Student: The target is a bacterial outer membrane lipoprotein-sorting protein: MRDGVLDLPAVVRHFEDLYRSDSSISVAELTVTRPRRTQTMTLKSWTRGRDKSLIVLQEPVRDAGTSFLKVGSNLWNFLPRIRQTIRIPPSMMQASWMGSDFTNDDLVRESSFSEDYSSQLLGRSEEPAGWLVGFAAKPGLIGLWNRIELTLSDDGTIPLRTRYYDRKNRLARTMIWDEVREFDGRRLPVHMTLIPEDEPQHKTEMRYLSIAFDVAVPESTFSLSNLERHR

The starting design is a 79-residue minibinder: GARRESFQRFVAAFDATGNTKPTKEELAAILAEQRDPSLSRDELRQLAREVAYFLRILLGIQFDSEDEFFDRVLRAAGL

Folding the sequences together gives this model.
Amino acid sequence: MRDGVLDLPAVVRHFEDLYRSDSSISVAELTVTRPRRTQTMTLKSWTRGRDKSLIVLQEPVRDAGTSFLKVGSNLWNFLPRIRQTIRIPPSMMQASWMGSDFTNDDLVRESSFSEDYSSQLLGRSEEPAGWLVGFAAKPGLIGLWNRIELTLSDDGTIPLRTRYYDRKNRLARTMIWDEVREFDGRRLPVHMTLIPEDEPQHKTEMRYLSIAFDVAVPESTFSLSNLERHR
Amino acid sequence: GARRESFQRFVAAFDATGNTKPTKEELAAILAEQRDPSLSRDELRQLAREVAYFLRILLGIQFDSEDEFFDRVLRAAGL
């Protein structure tokens, strides 16, 4: 892609679709680091389209079966120990997801960079080396971020770093992407580290152990009745 | 039952605050207010354990012991 600078829309679409397919199944580890403790959880996830996902906690065994169902903008949590399903209130979308540095809003991911942001090539980055792409929130966008900066590899295909600036234009968090591997012919980072800028001793890491793209996932997977049956 | 209804009132009251970073004291005060006062001490202990579990999963709140939240709820209720 010698004309990658000239085809910014294609580079942005590639980034938006890197971890997406019509349907997918994945397994990942989530590690939450705090000054006094580090906790690792294993999650299995199913997705269909852009608006449906199911996440089921596999490890640790004490919490196995804990589940999160997204359908559109709604998020439900199944609590196996008390056998209750709780709809995550809309007021809590900006709250921490499972005590991590992700929010519930990150889990539901309602924004598309192309739809909500005006993209612009900002030039070269030196640390990390690559292309710097800016995303400015379009007028009227309701959301957390005023702007987002993405650093891409030289060929424009691999994210290296994302910086998120809040509505007061302060750097709020940074994501670092690394450990490129191949799944089903796609090259992508399988390790992501999210660092809140106001708590630099805190971090959350996501590590994909497996991703299966374009596998059949029945629509019935994404029902409340199925949510309460998962192990 | 009175325990399940108290749990549901706790969730609704917590949601109504809009507070995404509540303290343990604030959460205990909510449960102290929302609990059915007819609950026995053992029933309140069980309710507090269930709410503490919910808070750990939802928000990642760590309690130092199984009944830390129960003790905080008792203090908030003046019991």

Where do they meet?

Tutor: Binder helices 1 and 3 cover strands and loops carrying the target's hydrophobic L79, I82, I86 and M92, beside its charged R62, D63 and R81. All structures and binding outcomes here are computed, and none has been measured. We compare each variant with the parent, the best design so far.

Student: Binder I57, in helix 3, rests on target L79. What would you anticipate from I57V?

Tutor: A predicted decline. Valine still reaches L79, so the contacts don't explain the loss.

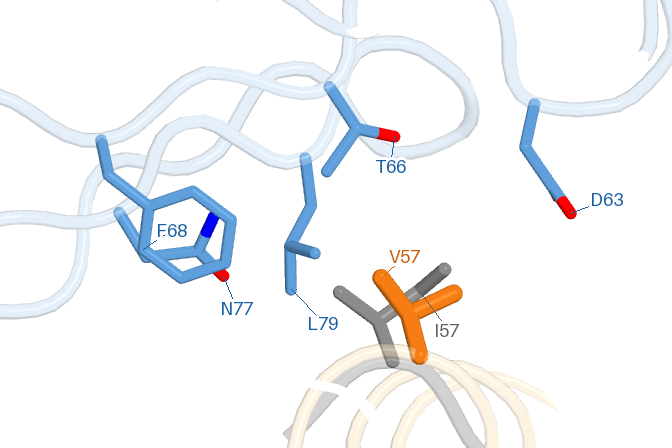
I57V near target T66 and L79, with the old side chain gray, the new one orange and target residues blue. Here and below, any dashes link polar atoms that lie close in one sampled model; the text follows the consensus of the predictions, so the two can differ.

Student: Binder R56, in helix 3, forms a salt bridge with target D63, close to the positive R62 and R81. Is R56K better, worse or the same?

Tutor: Far worse, by prediction. Lysine keeps the charge but finds no stable partner, and binder Y53 loses its hydrogen bond to target R81. Arginine's reach and broad charged tip probably matter.

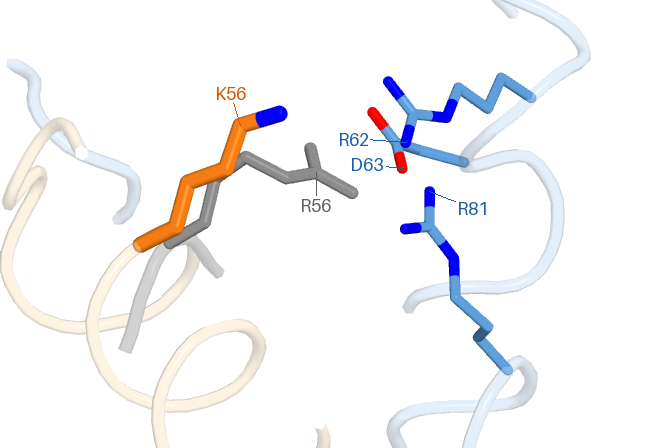
R56K with target R62, D63 and R81.

Student: Does binding rise when R56Q replaces that same bridging arginine?

Tutor: No, predicted binding falls sharply. Glutamine only grazes target M98 and G99, and Y53's hydrogen bond to R81 goes again. Losing the bridge apparently outweighs any relief from neighboring positive charges.

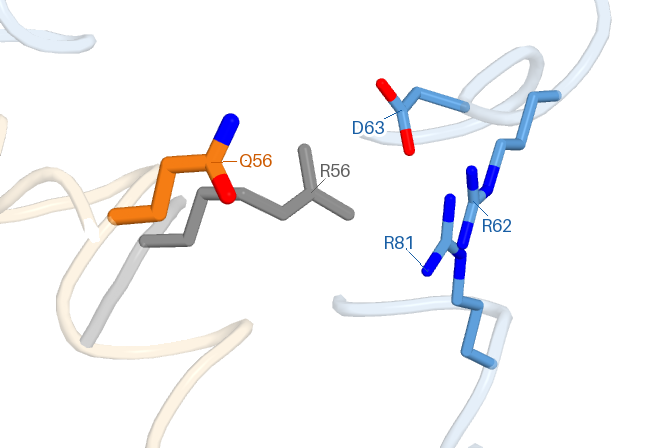
R56Q with target R62, D63 and R81.

Student: Binder E50, in helix 3, lies against target I82. What do you expect from E50Q?

Tutor: Essentially no predicted change. Glutamine keeps that contact, suggesting the charge is dispensable.

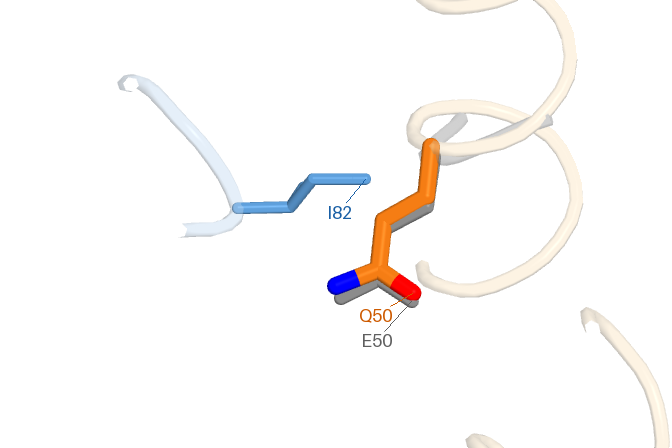
E50Q beside target I82.

Student: Binder R4, in helix 1, just brushes target Q84. How does R4Q compare?

Tutor: About the same in the model. Glutamine's contact is equally faint, so there is probably little to lose.

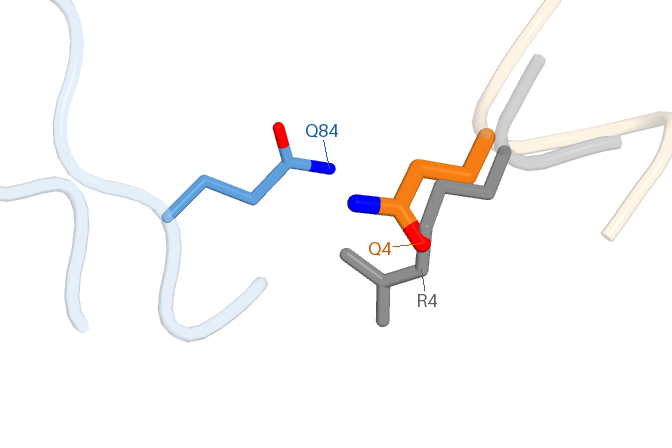
R4Q beside target Q84.

Student: Binder Y53, in helix 3, contacts target L79, R81 and I82 and hydrogen-bonds to R81's backbone. Does Y53F raise binding?

Tutor: No, it is predicted to drop steeply. The ring still meets L79 and R81, but the hydrogen bond and I82 contact disappear. The hydroxyl likely anchors the ring against this loop.

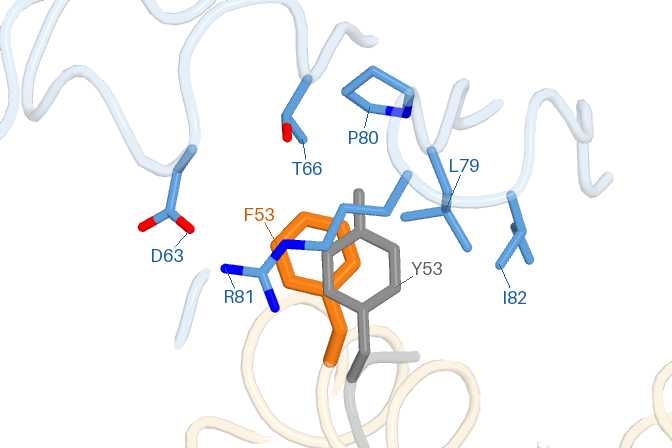
Y53F with target L79, R81 and I82.

Student: Back at binder E50, against target I82, what would E50D bring?

Tutor: A predicted improvement, making this the parent. Aspartate keeps the I82 contact, and binder L59 now meets target M92. A shorter side chain may let the helix settle better, though the contacts give no clear cause.

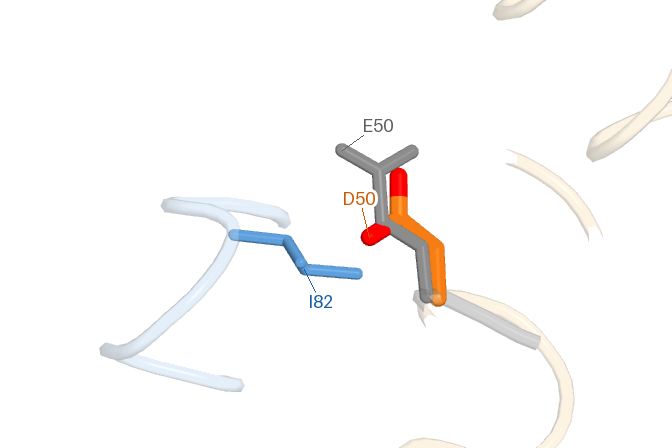
E50D beside target I82.

Student: Binder L58, in helix 3, makes a backbone hydrogen bond with target M98. Is L58F better, worse or the same?

Tutor: Better, by prediction, and it carries forward. The ring nestles against target I88 and M92, and binder V11 reaches I86. Filling this hydrophobic patch seems to outweigh losing binder L59's contact with M92 and one hydrogen bond from D15 to target S91.

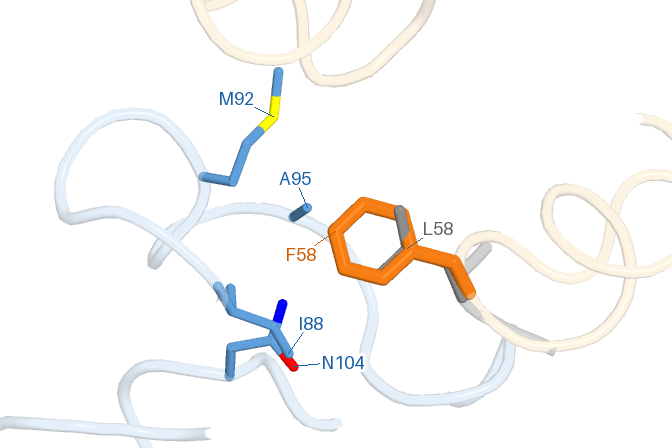
L58F with target I88 and M92.

Student: Binder F14, in helix 1, leans on target M92, and loop residue T20 on Q94 and A95. Does binding rise with F14L/T20V?

Tutor: No, the prediction falls. Both keep their partners, but binder F7 loses target Q84 and V11 loses I86. Helix 1 may sit less snugly, though neither edit can be blamed alone.

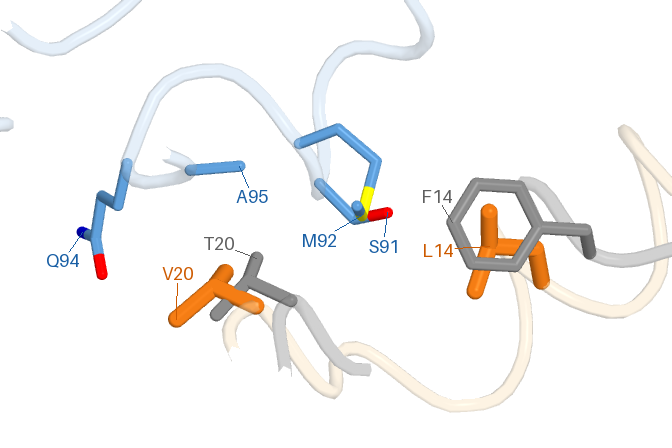
F14L/T20V with target M92, Q94 and A95.

Student: In helix 1, binder R4 skims target I82, R83 and Q84, while D15 contacts P89 and makes a backbone hydrogen bond to S91. What would you anticipate from R4M/D15F?

Tutor: A computed improvement, and both edits enter the parent. Methionine settles against Q84. Phenylalanine keeps those P89 and S91 contacts and adds target I86 and M92. That greasy surface plausibly suits a ring better than a charge, but the edits share the credit.

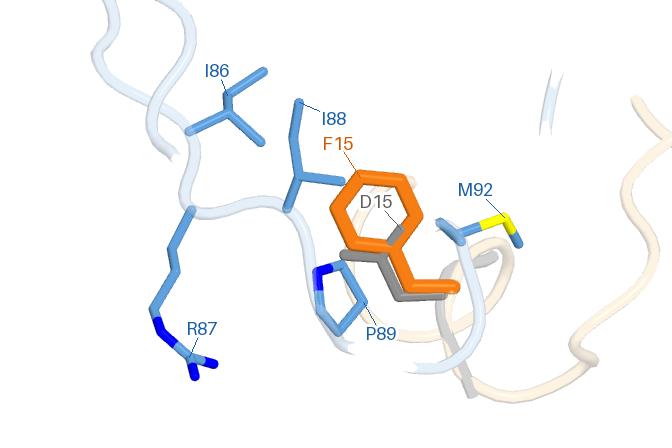
D15F with target I86, P89 and M92.

Student: Binder T20 sits against target Q94 and A95. Where does T20L stand?

Tutor: Level with the parent, by prediction. Leucine also reaches target M92, yet the extra contact seems to add little.

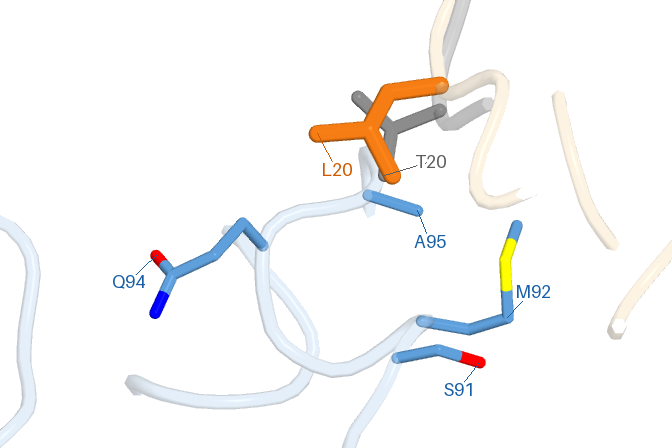
T20L with target M92, Q94 and A95.

Student: Binder T17, in helix 1, grazes target M92, and I57 now contacts target D63 and L79. Does T17Y/I57W raise binding?

Tutor: No, predicted binding falls a long way. Tyrosine finds no lasting partner. Tryptophan adds target M41, L57, T66 and M98, while binder V11 loses I86 and T20 loses Q94. The bulky ring may unseat the binder, although its effect isn't isolated.

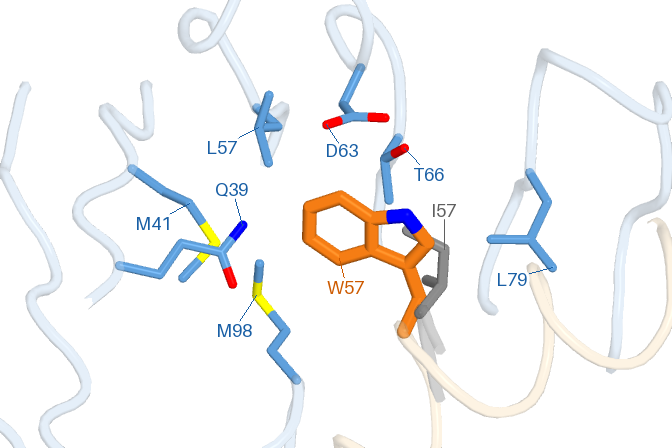
I57W with target M41, L57, D63, T66, L79 and M98.

Student: Binder I57 meets target D63 and L79, and loop residue G60 lightly touches M98 and G99. What do you expect from I57Y/G60L?

Tutor: A large predicted decline. Tyrosine hydrogen-bonds to D63 but leaves L79, and leucine extends to target V32, Q39 and M41. Binder Y53 and F58 lose their hydrogen bonds to target R81 and M98, so the combined bulk may displace helix 3.

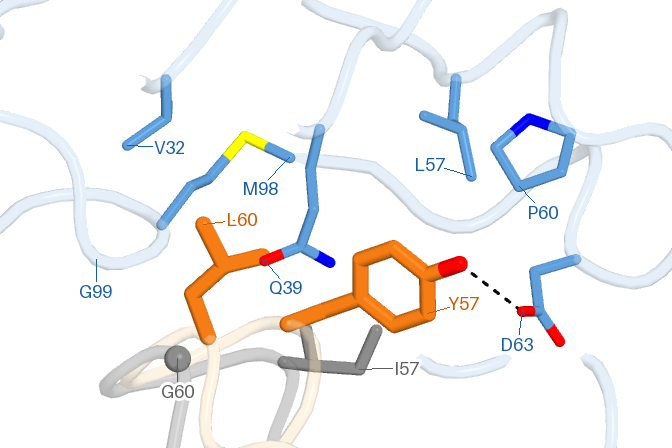
I57Y/G60L with target V32, Q39, D63, M98 and G99.

Student: With binder I57 on target D63 and L79, and L59 in helix 3 skirting A95, S96, M98 and G99, is I57V/L59Y better, worse or the same?

Tutor: Worse, in the model. Valine touches target T66 and L79. Tyrosine meets A95 and M92, while binder F58 loses M92, possibly crowded out. I57V alone also fares worse, so tyrosine need not be responsible.

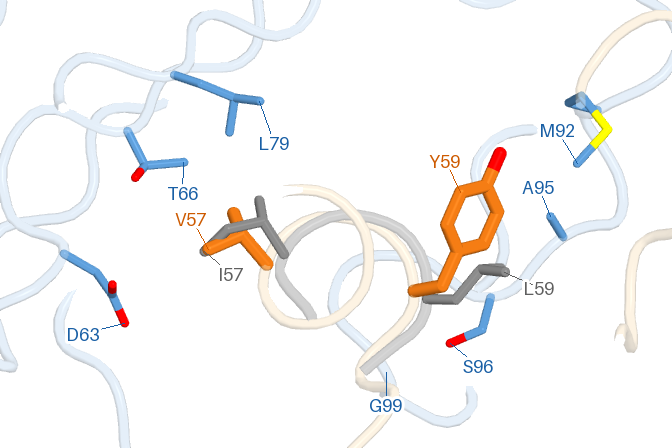
I57V/L59Y with target T66, L79, M92 and A95.

Student: Binder M4 rests on target Q84, and the binder's own L79, at its tail, has no regular partner. Does binding rise with M4Q/L79R?

Tutor: No, the prediction stays flat. Glutamine only brushes Q84, and arginine stays unengaged. This hints that F15 matters more than M4 in the earlier gain.

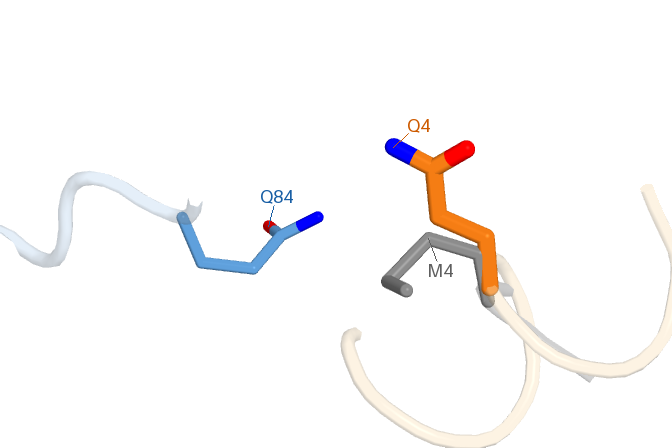
M4Q beside target Q84.

Student: Binder T17 has only a glancing contact with target M92. What would T17R bring?

Tutor: Essentially no computed change. Arginine holds no stable target contact, so this position appears peripheral.

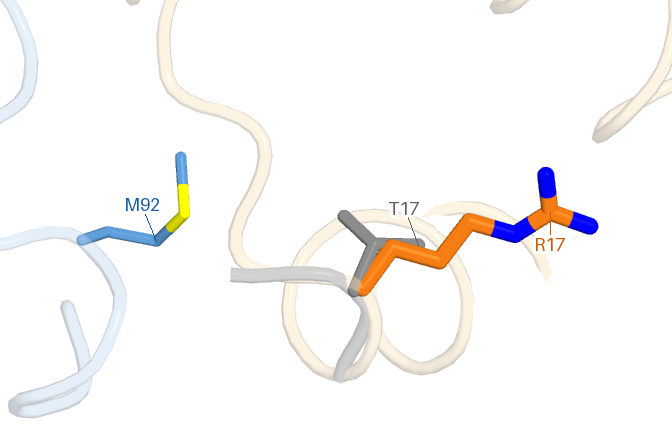
T17R near target M92.

Student: Binder D50 lies against target I82. How does D50T compare?

Tutor: About the same, by prediction. Threonine keeps the contact, which fits a preference for short side chains here, charged or not.

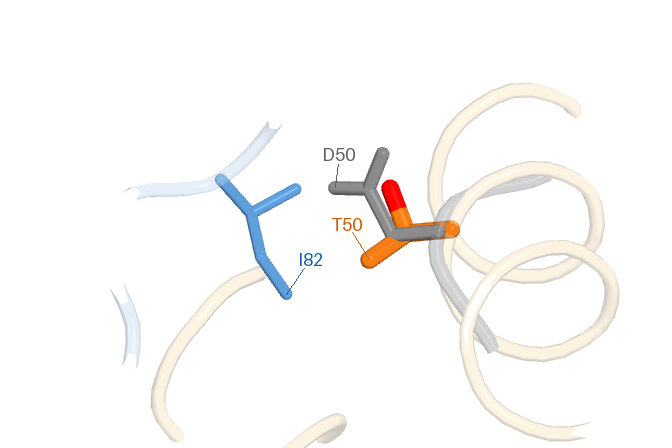
D50T beside target I82.

Student: Binder loop residue G18 skims target S91 and M92, and I57 contacts D63 and L79. Does G18S/I57A raise binding?

Tutor: No, predicted binding holds steady. Serine's contacts stay faint, and alanine merely grazes L79 and nearby target residues. Binder F15 loses its hydrogen bond to S91, but new contacts may compensate, including a backbone hydrogen bond from L59 to target G99. Why this pair is tolerated when valine is not remains unclear.

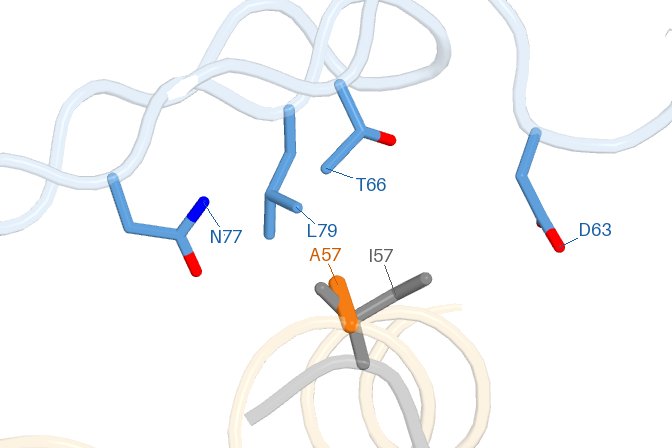
I57A with target D63, T66, N77 and L79.

Student: Which design is best overall?

Tutor: The one carrying R4M/D15F/E50D/L58F, which has a confidently modelled interface and is predicted to bind far better than the start: GARMESFQRFVAAFFATGNTKPTKEELAAILAEQRDPSLSRDELRQLARDVAYFLRIFLGIQFDSEDEFFDRVLRAAGL

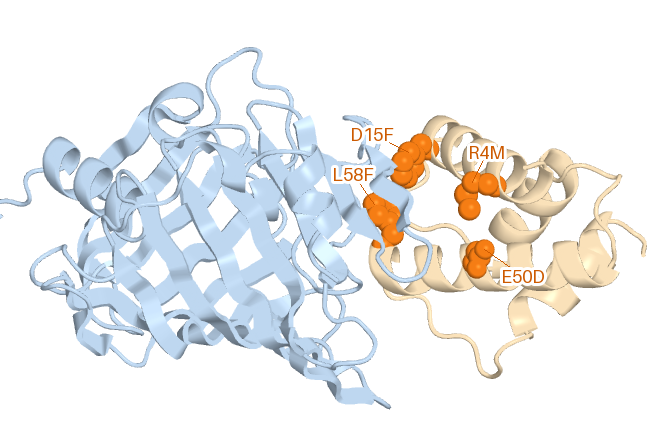
The final complex, with the target pale blue, the binder pale orange and side chains that differ from the start as orange spheres.

Student: What does this target want from a binder?

Tutor: The predictions favor two polar anchors on binder helix 3: arginine at 56 for the salt bridge to target D63, and tyrosine at 53 for the hydrogen bond to R81's backbone. Even similar residues substitute poorly.

They also favor hydrophobic cover for target L79, I82, I86, I88, P89 and M92. Phenylalanine at binder 58 helps, as it probably does at 15, alongside F7, V11, F14 and F54. A short side chain suits 50, while 4, 17 and 20 tolerate some variety.

Isoleucine is the safe choice at binder 57. The predictions discourage valine there, as well as the combinations that put a large aromatic at 57, where extra contacts come with losses elsewhere in the interface.